# Variants of a minibinder against a putative transcriptional regulator

The target was a putative transcriptional regulator from the Terrabacteria group.

Target sequence: MKKPDAAGGDISLGECLYRRVLELLESKWTVLVLHALDGGRQRYRQIEARIQDITQKMLTQTLRRMERDGLIRRIVHPTVPPAVEYELTDLGRSLMPHIRGFRTWAAEHFAEVVAARAEYDRKYGQRDAAE

Starting binder sequence: GFNFKSEEEKEMVKELIFLKMEIVKLLIKFVEKSKLDKKKKEELIDILDNIEDYLLELYWYVEDS

Structure prediction before any mutation:
């Protein structure tokens, strides 16, 4: 008996490929760092300056996690003291069309989500326990 | 490498490294507002950026200890 295609068949909770990918991108800091590096190599201070409200702790931990996940790499230049830049790997770059696609969808359609939510709340808001 | 007696000592050293990085950022701002010529500003800022990069490497060295 042949297994269902994992992409088109069953979705299990434990090893769901879609859930694992969504967890990879769950942090807004990950998505913002990907965007900051989409245009090319950046130094730490350049990345920090481009992301409003990120702290040194958040950026430092985010960069470490992204490097561990293979989305970025560090480039160490042999100066004294050494200069360090960050760039997207091919893997990290391969995510960008998909992230931009979600951004485009949100820009075009999120008002429809808000409208649907408001209509639902008007219908069921103060009586939502009834049904 | 470093051998800390407690997680608290390790965290304090890491926070001091971050404080030093903030000081480097302030020095960069001072250089940017100075009356030095453009070429000298660029040289100093590059050196300061490299110092900040190196402080981050020290942070990771301490973290991984």
């Amino acid at each position: 008996m042949k297994k269902p295609d994992a992409a088109g068949g069953d979705i299990s909770l434990g090893e769901c490929l879609y859930r694992r990918v969504l967890e990879l991108l769950e942090s807004k800091w990950t998505v913002l760092v990907l965007h900051a590096l989409d245009g090319g190599r950046q130094r730490y201070r350049q990345i920090e300056a481009r992301i409003q409200d990120i702290t040194q702790k958040m950026l430092t931990q985010t960069l470490r996690r992204m490097e561990r996940d293979g989305l970025i790499r560090r480039i160490v230049h042999p100066t004294v003291p050494p200069a360090v830049e960050y760039e997207l790997t091919d893997l990290g770059r391969s995510l960008m069309p998909h992230i931009r696609g979600f951004r485009t969808w949100a820009a075009e359609h999120f008002a429809e989500v808000v409208a649907a939510r408001a209509e639902y709340d008007r219908k069921y808001g103060q009586r939502d326990a009834a049904e | 490498g470093f051998n800390f007696k407690s997680e608290e000592e390790k965290e304090m050293v890491k926070e001091l490294i971050f404080l030093k990085m903030e000081i480097v950022k302030l020095l960069i701002k001072f250089v940017e507002k100075s009356k030095l010529d453009k070429k000298k500003k660029e040289e100093l800022i590059d050196i300061l950026d490299n110092i900040e990069d190196y402080l981050l490497e020290l942070y990771w060295y301490v973290e991984d200890s």

Every structure and outcome below reflects how a prediction model saw the interface, and none was measured in a laboratory.

## Contacts around target Pro82 and Gln56

Round 1 made the mutation Tyr54Ile in the starting design, the initial reference. Tyr54, on the binder's second helix, rested against target Pro82. The mutation was predicted to weaken binding. No reliable bound arrangement emerged, perhaps because a branched aliphatic group covers proline less well than a flat aromatic ring.

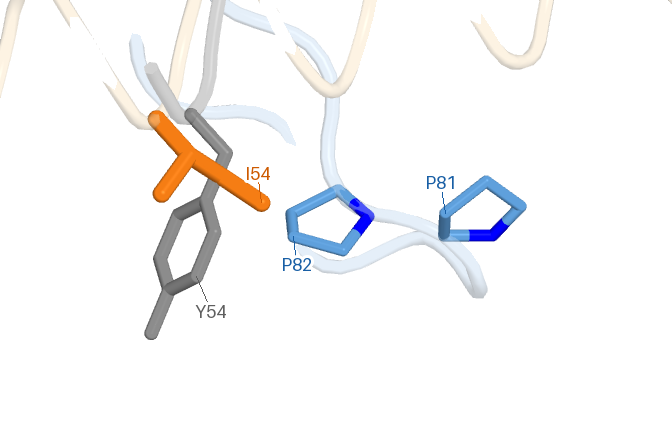
Tyr54Ile beside target Pro81 and Pro82, with the old side chain in gray, the new one in orange and target residues in blue. Each close-up shows one of several predicted models, with close polar atoms joined by dashes; the text goes by what most predictions agree on, which may be fewer bonds.

In round 2, Glu22Lys reversed the charge of a first-helix residue that only grazed target Gln56. It was predicted to be neutral and was not kept. Lysine made equally little contact, which probably explains the indifference.

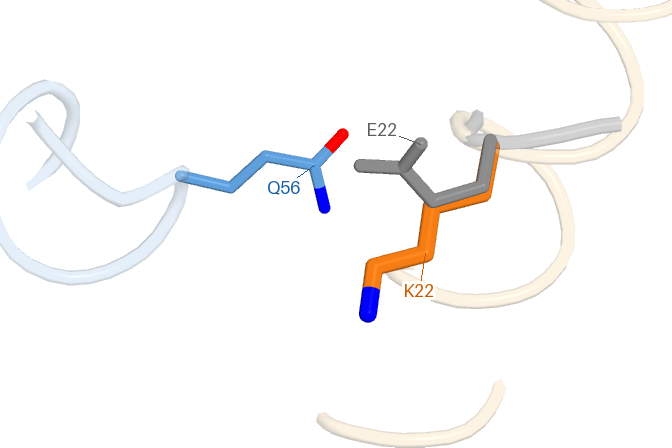
Glu22Lys near target Gln56.

Round 3 tested Asp53Ile on the second helix. The aspartate formed a salt bridge with target Arg43, lay against target Val84 and hydrogen-bonded to its backbone. The variant was predicted to bind worse and could not be placed with confidence. Isoleucine can make neither polar interaction, the likely cause.

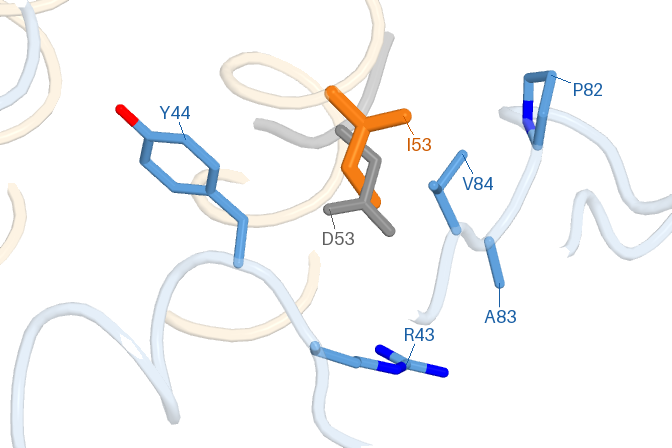
Asp53Ile among target Arg43, Tyr44 and Val84.

Round 4 introduced Phe18Arg on the first helix, where phenylalanine touched target Gln56, Lys57 and Thr60 and made a backbone hydrogen bond to Gln56. This was expected to reduce affinity. The binder's position became uncertain, possibly because arginine brought a positive charge next to target Lys57.

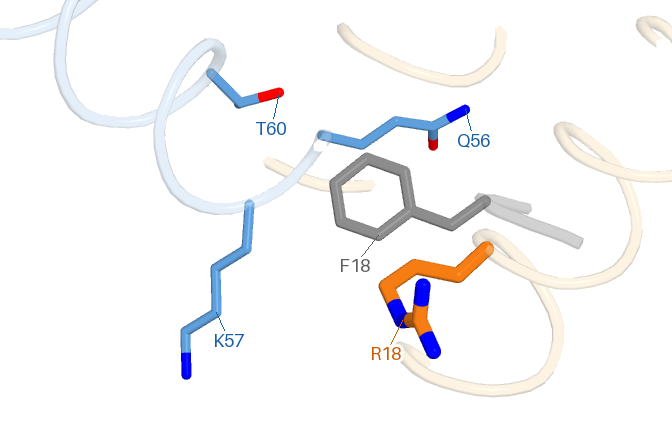
Phe18Arg beside target Gln56, Lys57 and Thr60.

In round 5, Met21Ile altered a first-helix residue nestled against target Tyr44 and Gln56. The mutation was predicted to be deleterious, and no dependable complex was obtained. Methionine's long, flexible chain may reach a surface that the shorter, β-branched isoleucine cannot.

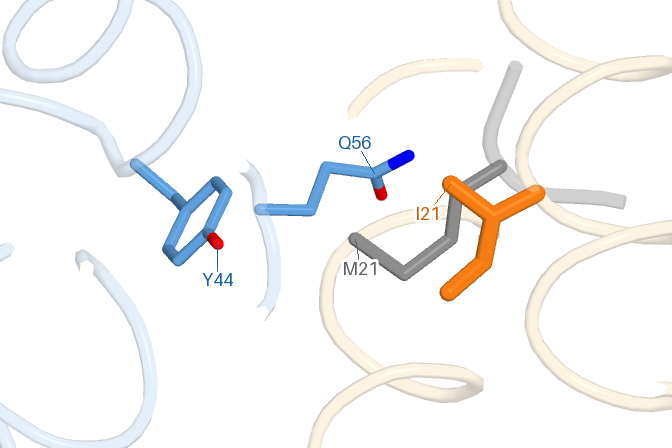
Met21Ile beside target Tyr44 and Gln56.

## From target Tyr44 to the Pro81 loop

Round 6 made Leu56Val, shortening a second-helix side chain that contacted target Tyr44 and Thr60. It was predicted to strengthen binding, and the variant became the reference. Valine retained only the Tyr44 contact. Elsewhere, binder Glu52 and Tyr59 gained hydrogen bonds to target Gln56 and Gln61, respectively, and binder Trp60 reached target Arg74, while binder Phe18 and Lys25 lost their hydrogen bonds to Gln56. The smaller residue may have let the second helix settle more favorably.

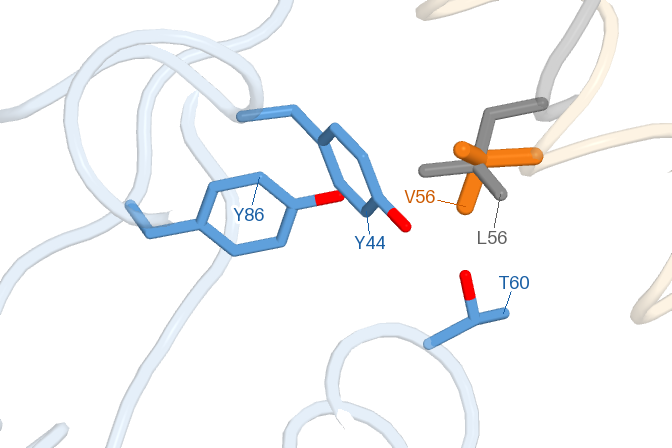
Leu56Val with target Tyr44, Thr60 and Tyr86.

Round 7 tested Asp53Tyr, replacing the carboxylate that engaged target Arg43 and the Val84 backbone. It was predicted to diminish binding sharply and yielded no trustworthy placement. A bulky, uncharged ring probably suited this polar site poorly in both size and chemistry.

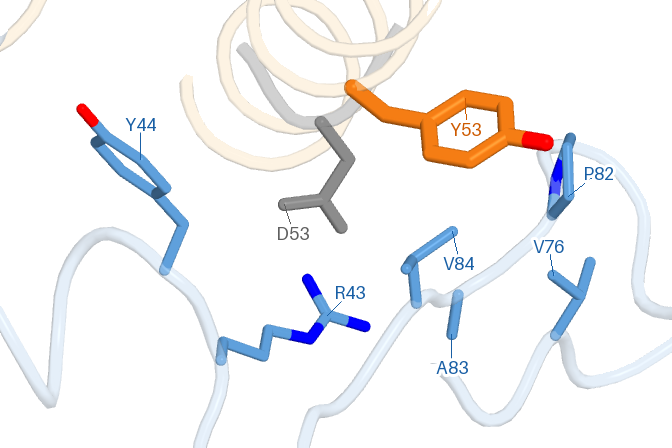
Asp53Tyr among target Arg43, Tyr44, Val76 and Val84.

Round 8 combined Glu22Lys with Ile47Tyr. Glu22 skimmed target Gln56, and Ile47, on the second helix, had no persistent partner. The pair was expected to enhance affinity, and both mutations were carried forward. Tyr47 lay against target Pro81, and the backbones of binder Met21 and Lys22 hydrogen-bonded to target Gln56. Since Glu22Lys had been neutral in the starting design, the ring against proline is a plausible explanation, but Ile47Tyr was never tested alone.

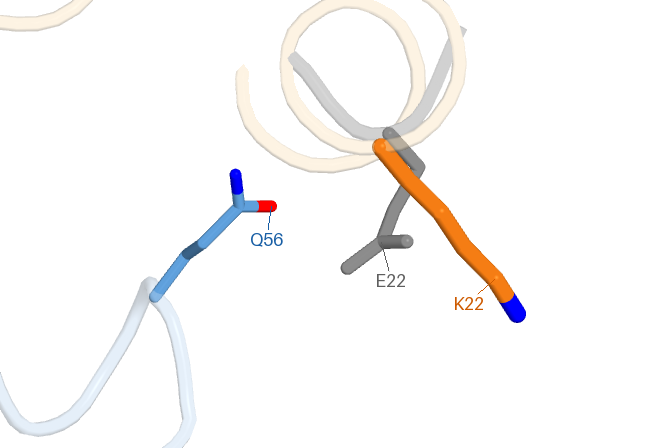
Glu22Lys, one of the paired mutations, near target Gln56.

## The helical surfaces around target Arg64 and Glu48

Round 9 paired Ile45Trp with Trp60Asn on the second helix. Ile45 only brushed target Arg45, whereas Trp60 spread across target Thr60, Leu63, Arg64, Arg74 and Tyr86 and hydrogen-bonded to the Thr60 backbone. The variant was predicted to bind worse. Trp45 remained peripheral, and Asn60 touched only Arg64, with a hydrogen bond. Some packing appeared elsewhere, but polar links were lost, including a salt bridge from binder Glu32 to target Arg45. Removing the indole ring may have mattered, although the two effects were not separated.

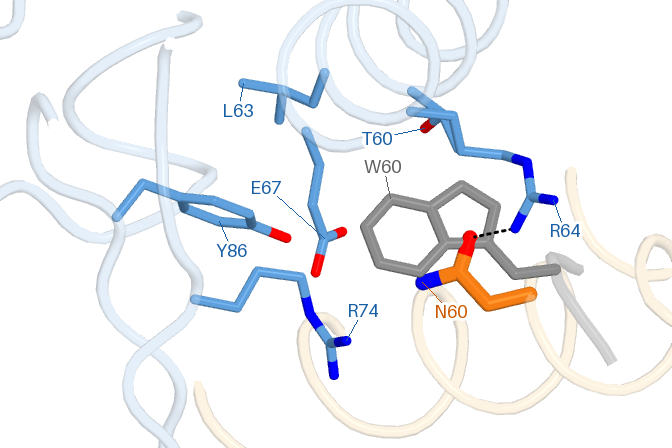
Trp60Asn with target Thr60, Leu63, Arg64, Arg74 and Tyr86.

In round 10, Met21Thr and Trp60Glu replaced both the methionine against target Tyr44 and Gln56 and the broadly engaged tryptophan. Together they were predicted to be strongly deleterious, leaving no well-defined complex. Shrinking a large hydrophobic side chain on each helix probably removed too much packing.

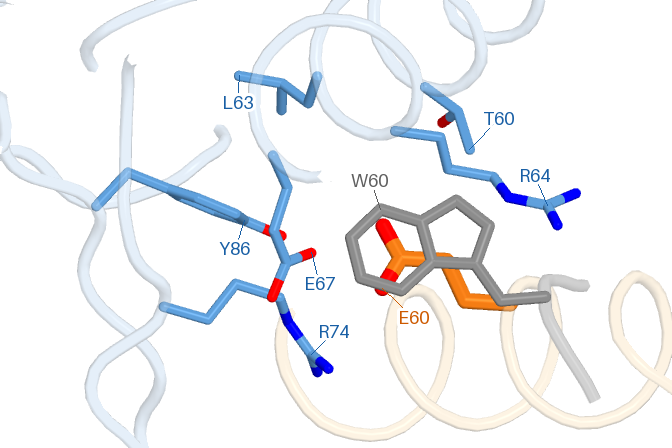
Trp60Glu, one of the paired mutations, near target Thr60, Arg64, Glu67 and Arg74.

Round 11 made Glu63Lys near the end of the second helix, where glutamate had no consistent target contact. This was expected to reduce affinity greatly. Lysine found no partner either, but binder Trp60 lost its hydrogen bond to target Thr60 and its contacts with Leu63 and Arg74. It now touched target Gln61, and binder Lys25 touched target Gln56. The charge reversal may have disturbed the fit against this arginine-bearing surface from a distance.

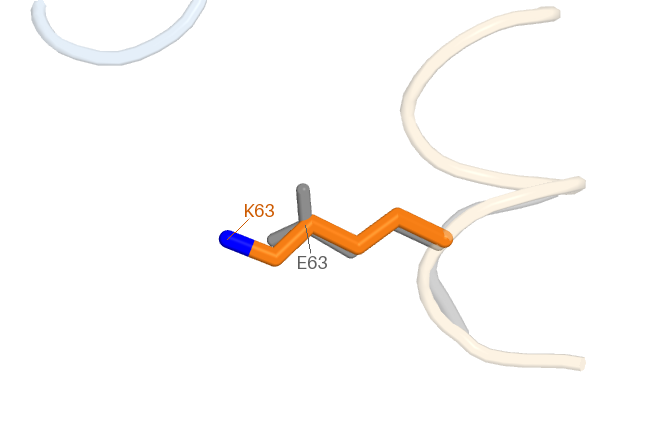
Glu63Lys, with the old binder superimposed on the new pose and no target residue close enough to draw.

Round 12 tested Lys25Glu at a first-helix position that formed a salt bridge with target Glu48. Predicted binding was essentially unchanged, and the reference stood. Glu25 sat near the like-charged Glu48 but hydrogen-bonded to target Gln56, while the backbone bonds from binder Met21 and Lys22 disappeared. The new bond may have compensated in part, though the contacts do not fully explain the tolerance.

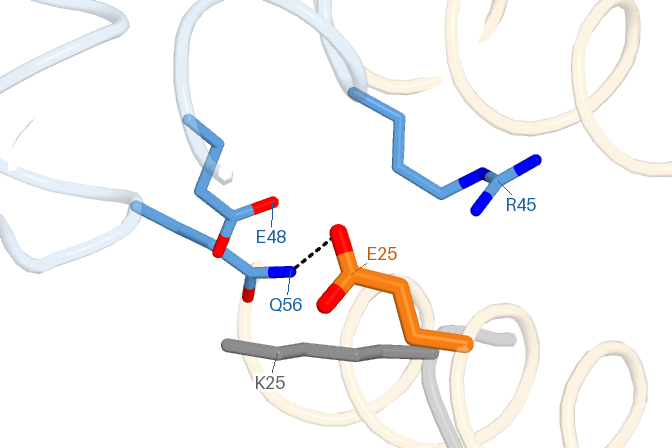
Lys25Glu with target Arg45, Glu48 and Gln56.

In round 13, Trp60Gln removed the ring that spanned the target from Thr60 to Tyr86. It was predicted to weaken binding. Glutamine touched target Arg64 and hydrogen-bonded to Arg74, and binder Glu63 also met Arg64, but these contacts apparently could not replace the broad aromatic surface.

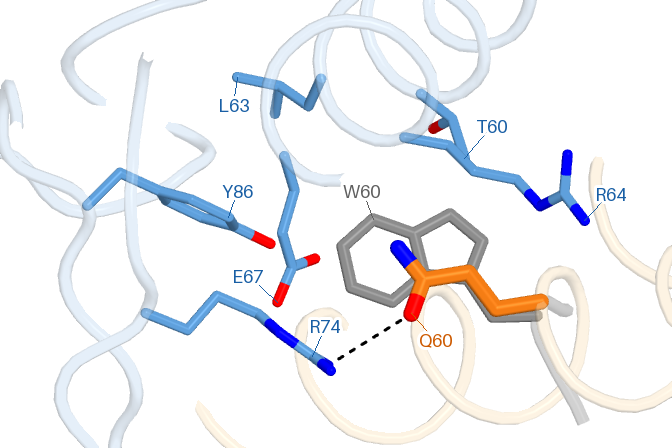
Trp60Gln among target Thr60, Arg64, Arg74 and Tyr86.

Round 14 replaced the same tryptophan through Trp60Glu alone, which was predicted to diminish binding. Glutamate formed a salt bridge with target Arg64, yet covered less of the patch and approached the negative target Glu67, both probable costs. The penalty was smaller than in round 10, suggesting that Met21Thr had contributed there.

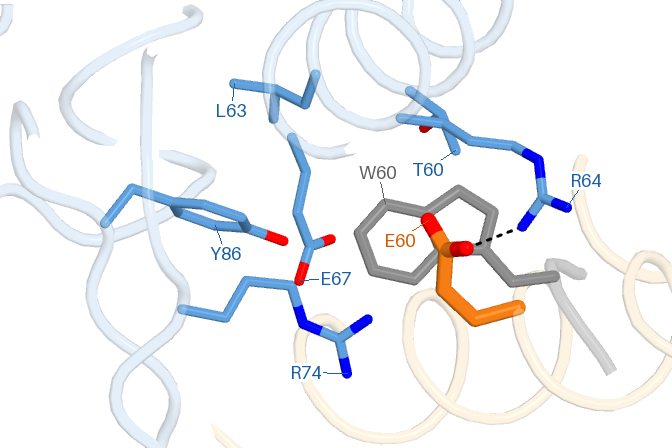
Trp60Glu among target Thr60, Arg64, Glu67 and Arg74.

## The Val84 strand, the Lys57 helix and the binder's periphery

Round 15 introduced Asp53Leu at the residue linking target Arg43 and Val84. The variant was predicted to bind far worse and had no credible docked position. Leucine resembles aspartate in shape, so this result, alongside those for isoleucine and tyrosine, pointed to a need for the carboxylate itself.

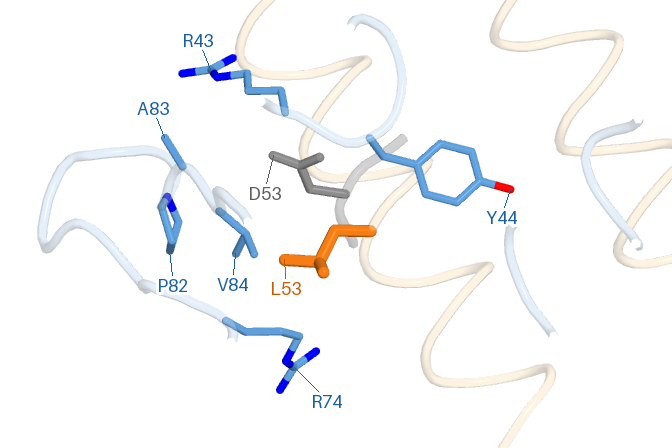
Asp53Leu among target Arg43, Tyr44, Arg74 and Val84.

Round 16 made Phe18Leu, replacing the ring that lay across target Gln56, Lys57 and Thr60. It was predicted to boost binding and entered the reference. Leucine contacted only Lys57; binder Glu57 gained packing against target Arg74, and binder Asp49 lost its packing against target Arg45. A compact nonpolar group may fit along the lysine's hydrocarbon stem without the repulsion that arginine would bring.

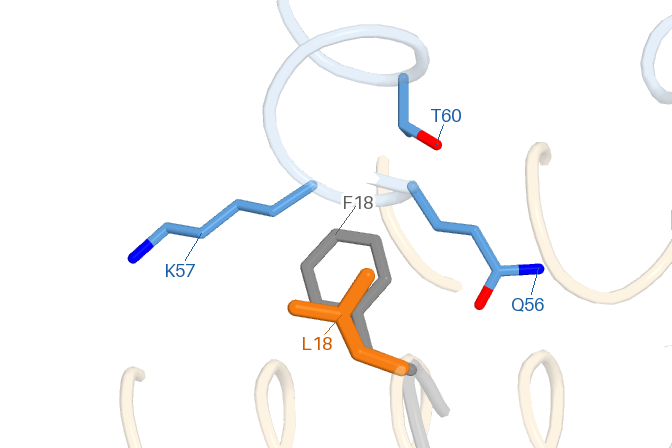
Phe18Leu beside target Gln56, Lys57 and Thr60.

In round 17, Leu44Ile changed a second-helix residue with no lasting target contact. The mutation was predicted to be deleterious. Isoleucine also stayed clear of the target, so the contacts offered no explanation, although β-branching might have disturbed the binder's own helix.

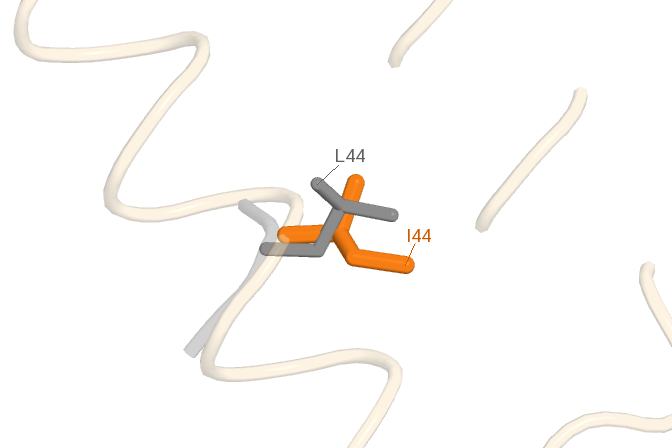
Leu44Ile, with no target residue near enough to draw.

Round 18 tested Trp60Ser, placing a small hydroxyl group where the indole had met target Thr60, Leu63, Arg64, Arg74 and Tyr86. It was expected to reduce affinity. Serine reached only Arg64, and binder Glu57 no longer packed against Arg74. As with the other replacements here, lost coverage was the likely reason.

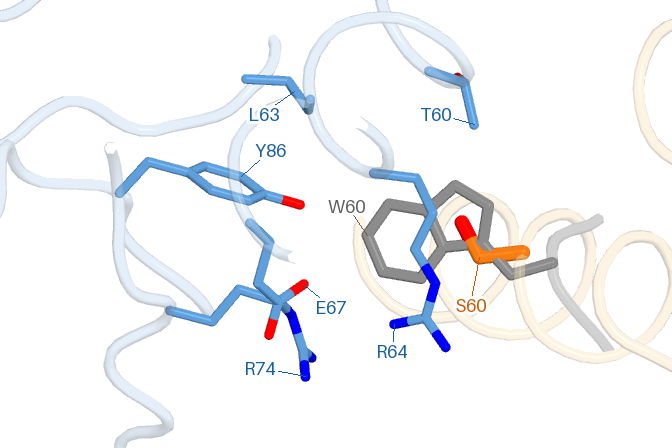
Trp60Ser with target Thr60, Leu63, Arg64, Arg74 and Tyr86.

Round 19 made Val62Ala near the binder's C-terminus, where valine had no regular contact with the target. It was predicted to be beneficial and was retained. Alanine added no contact that would explain this; its greater preference for helices is one possibility.

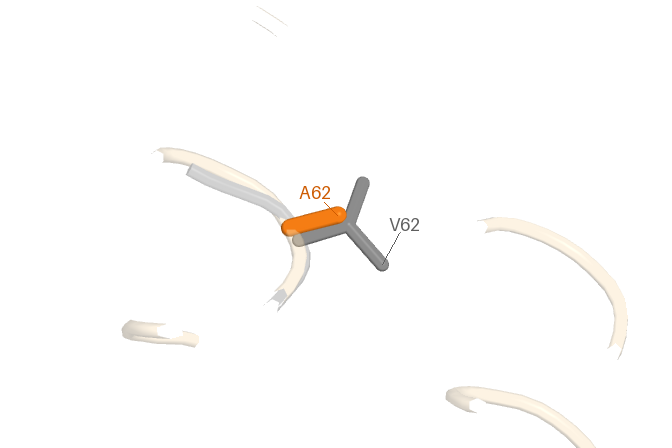
Val62Ala, with no target residue within drawing range.

## The interface as a whole

The best design carried Phe18Leu, Glu22Lys, Ile47Tyr, Leu56Val and Val62Ala. It was predicted to bind far better than the starting design, with a confidently modelled interface.

Final binder sequence: GFNFKSEEEKEMVKELILLKMKIVKLLIKFVEKSKLDKKKKEELIDYLDNIEDYLVELYWYAEDS

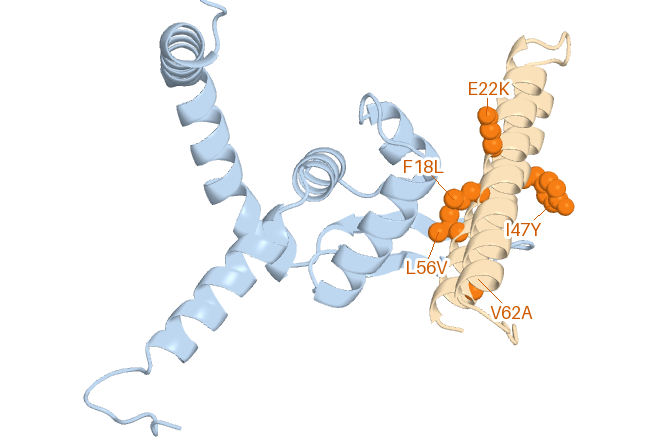
The final complex, with the target in pale blue, the binder in pale orange and side chains that differ from the start as orange spheres.

The predictions favored two anchors on the binder's second helix: aspartate at position 53, joining target Arg43 and the Val84 backbone, and tryptophan at 60, covering the patch around target Thr60, Arg64, Arg74 and Tyr86. Around them, binder Asp46, Asp49, Glu57 and Asp64 paired with target Arg43, Arg45, Arg74 and Arg64, respectively, although these pairs were not tested by mutation.

Side-chain size and shape also appeared to matter. The preferred binder residues were leucine at 18, methionine at 21 and valine at 56, with tyrosine near the target's Pro81 and Pro82 at 54 and, less certainly, at 47. Away from the contact surface, leucine at 44 and alanine at 62 were favored over β-branched alternatives.

Charge reversal was tolerated at binder positions 22 and 25. The predictions argued against a positive charge at 18 or 63, β-branched residues at 21 or 54, hydrophobic or aromatic replacements for Asp53, and smaller polar replacements for Trp60.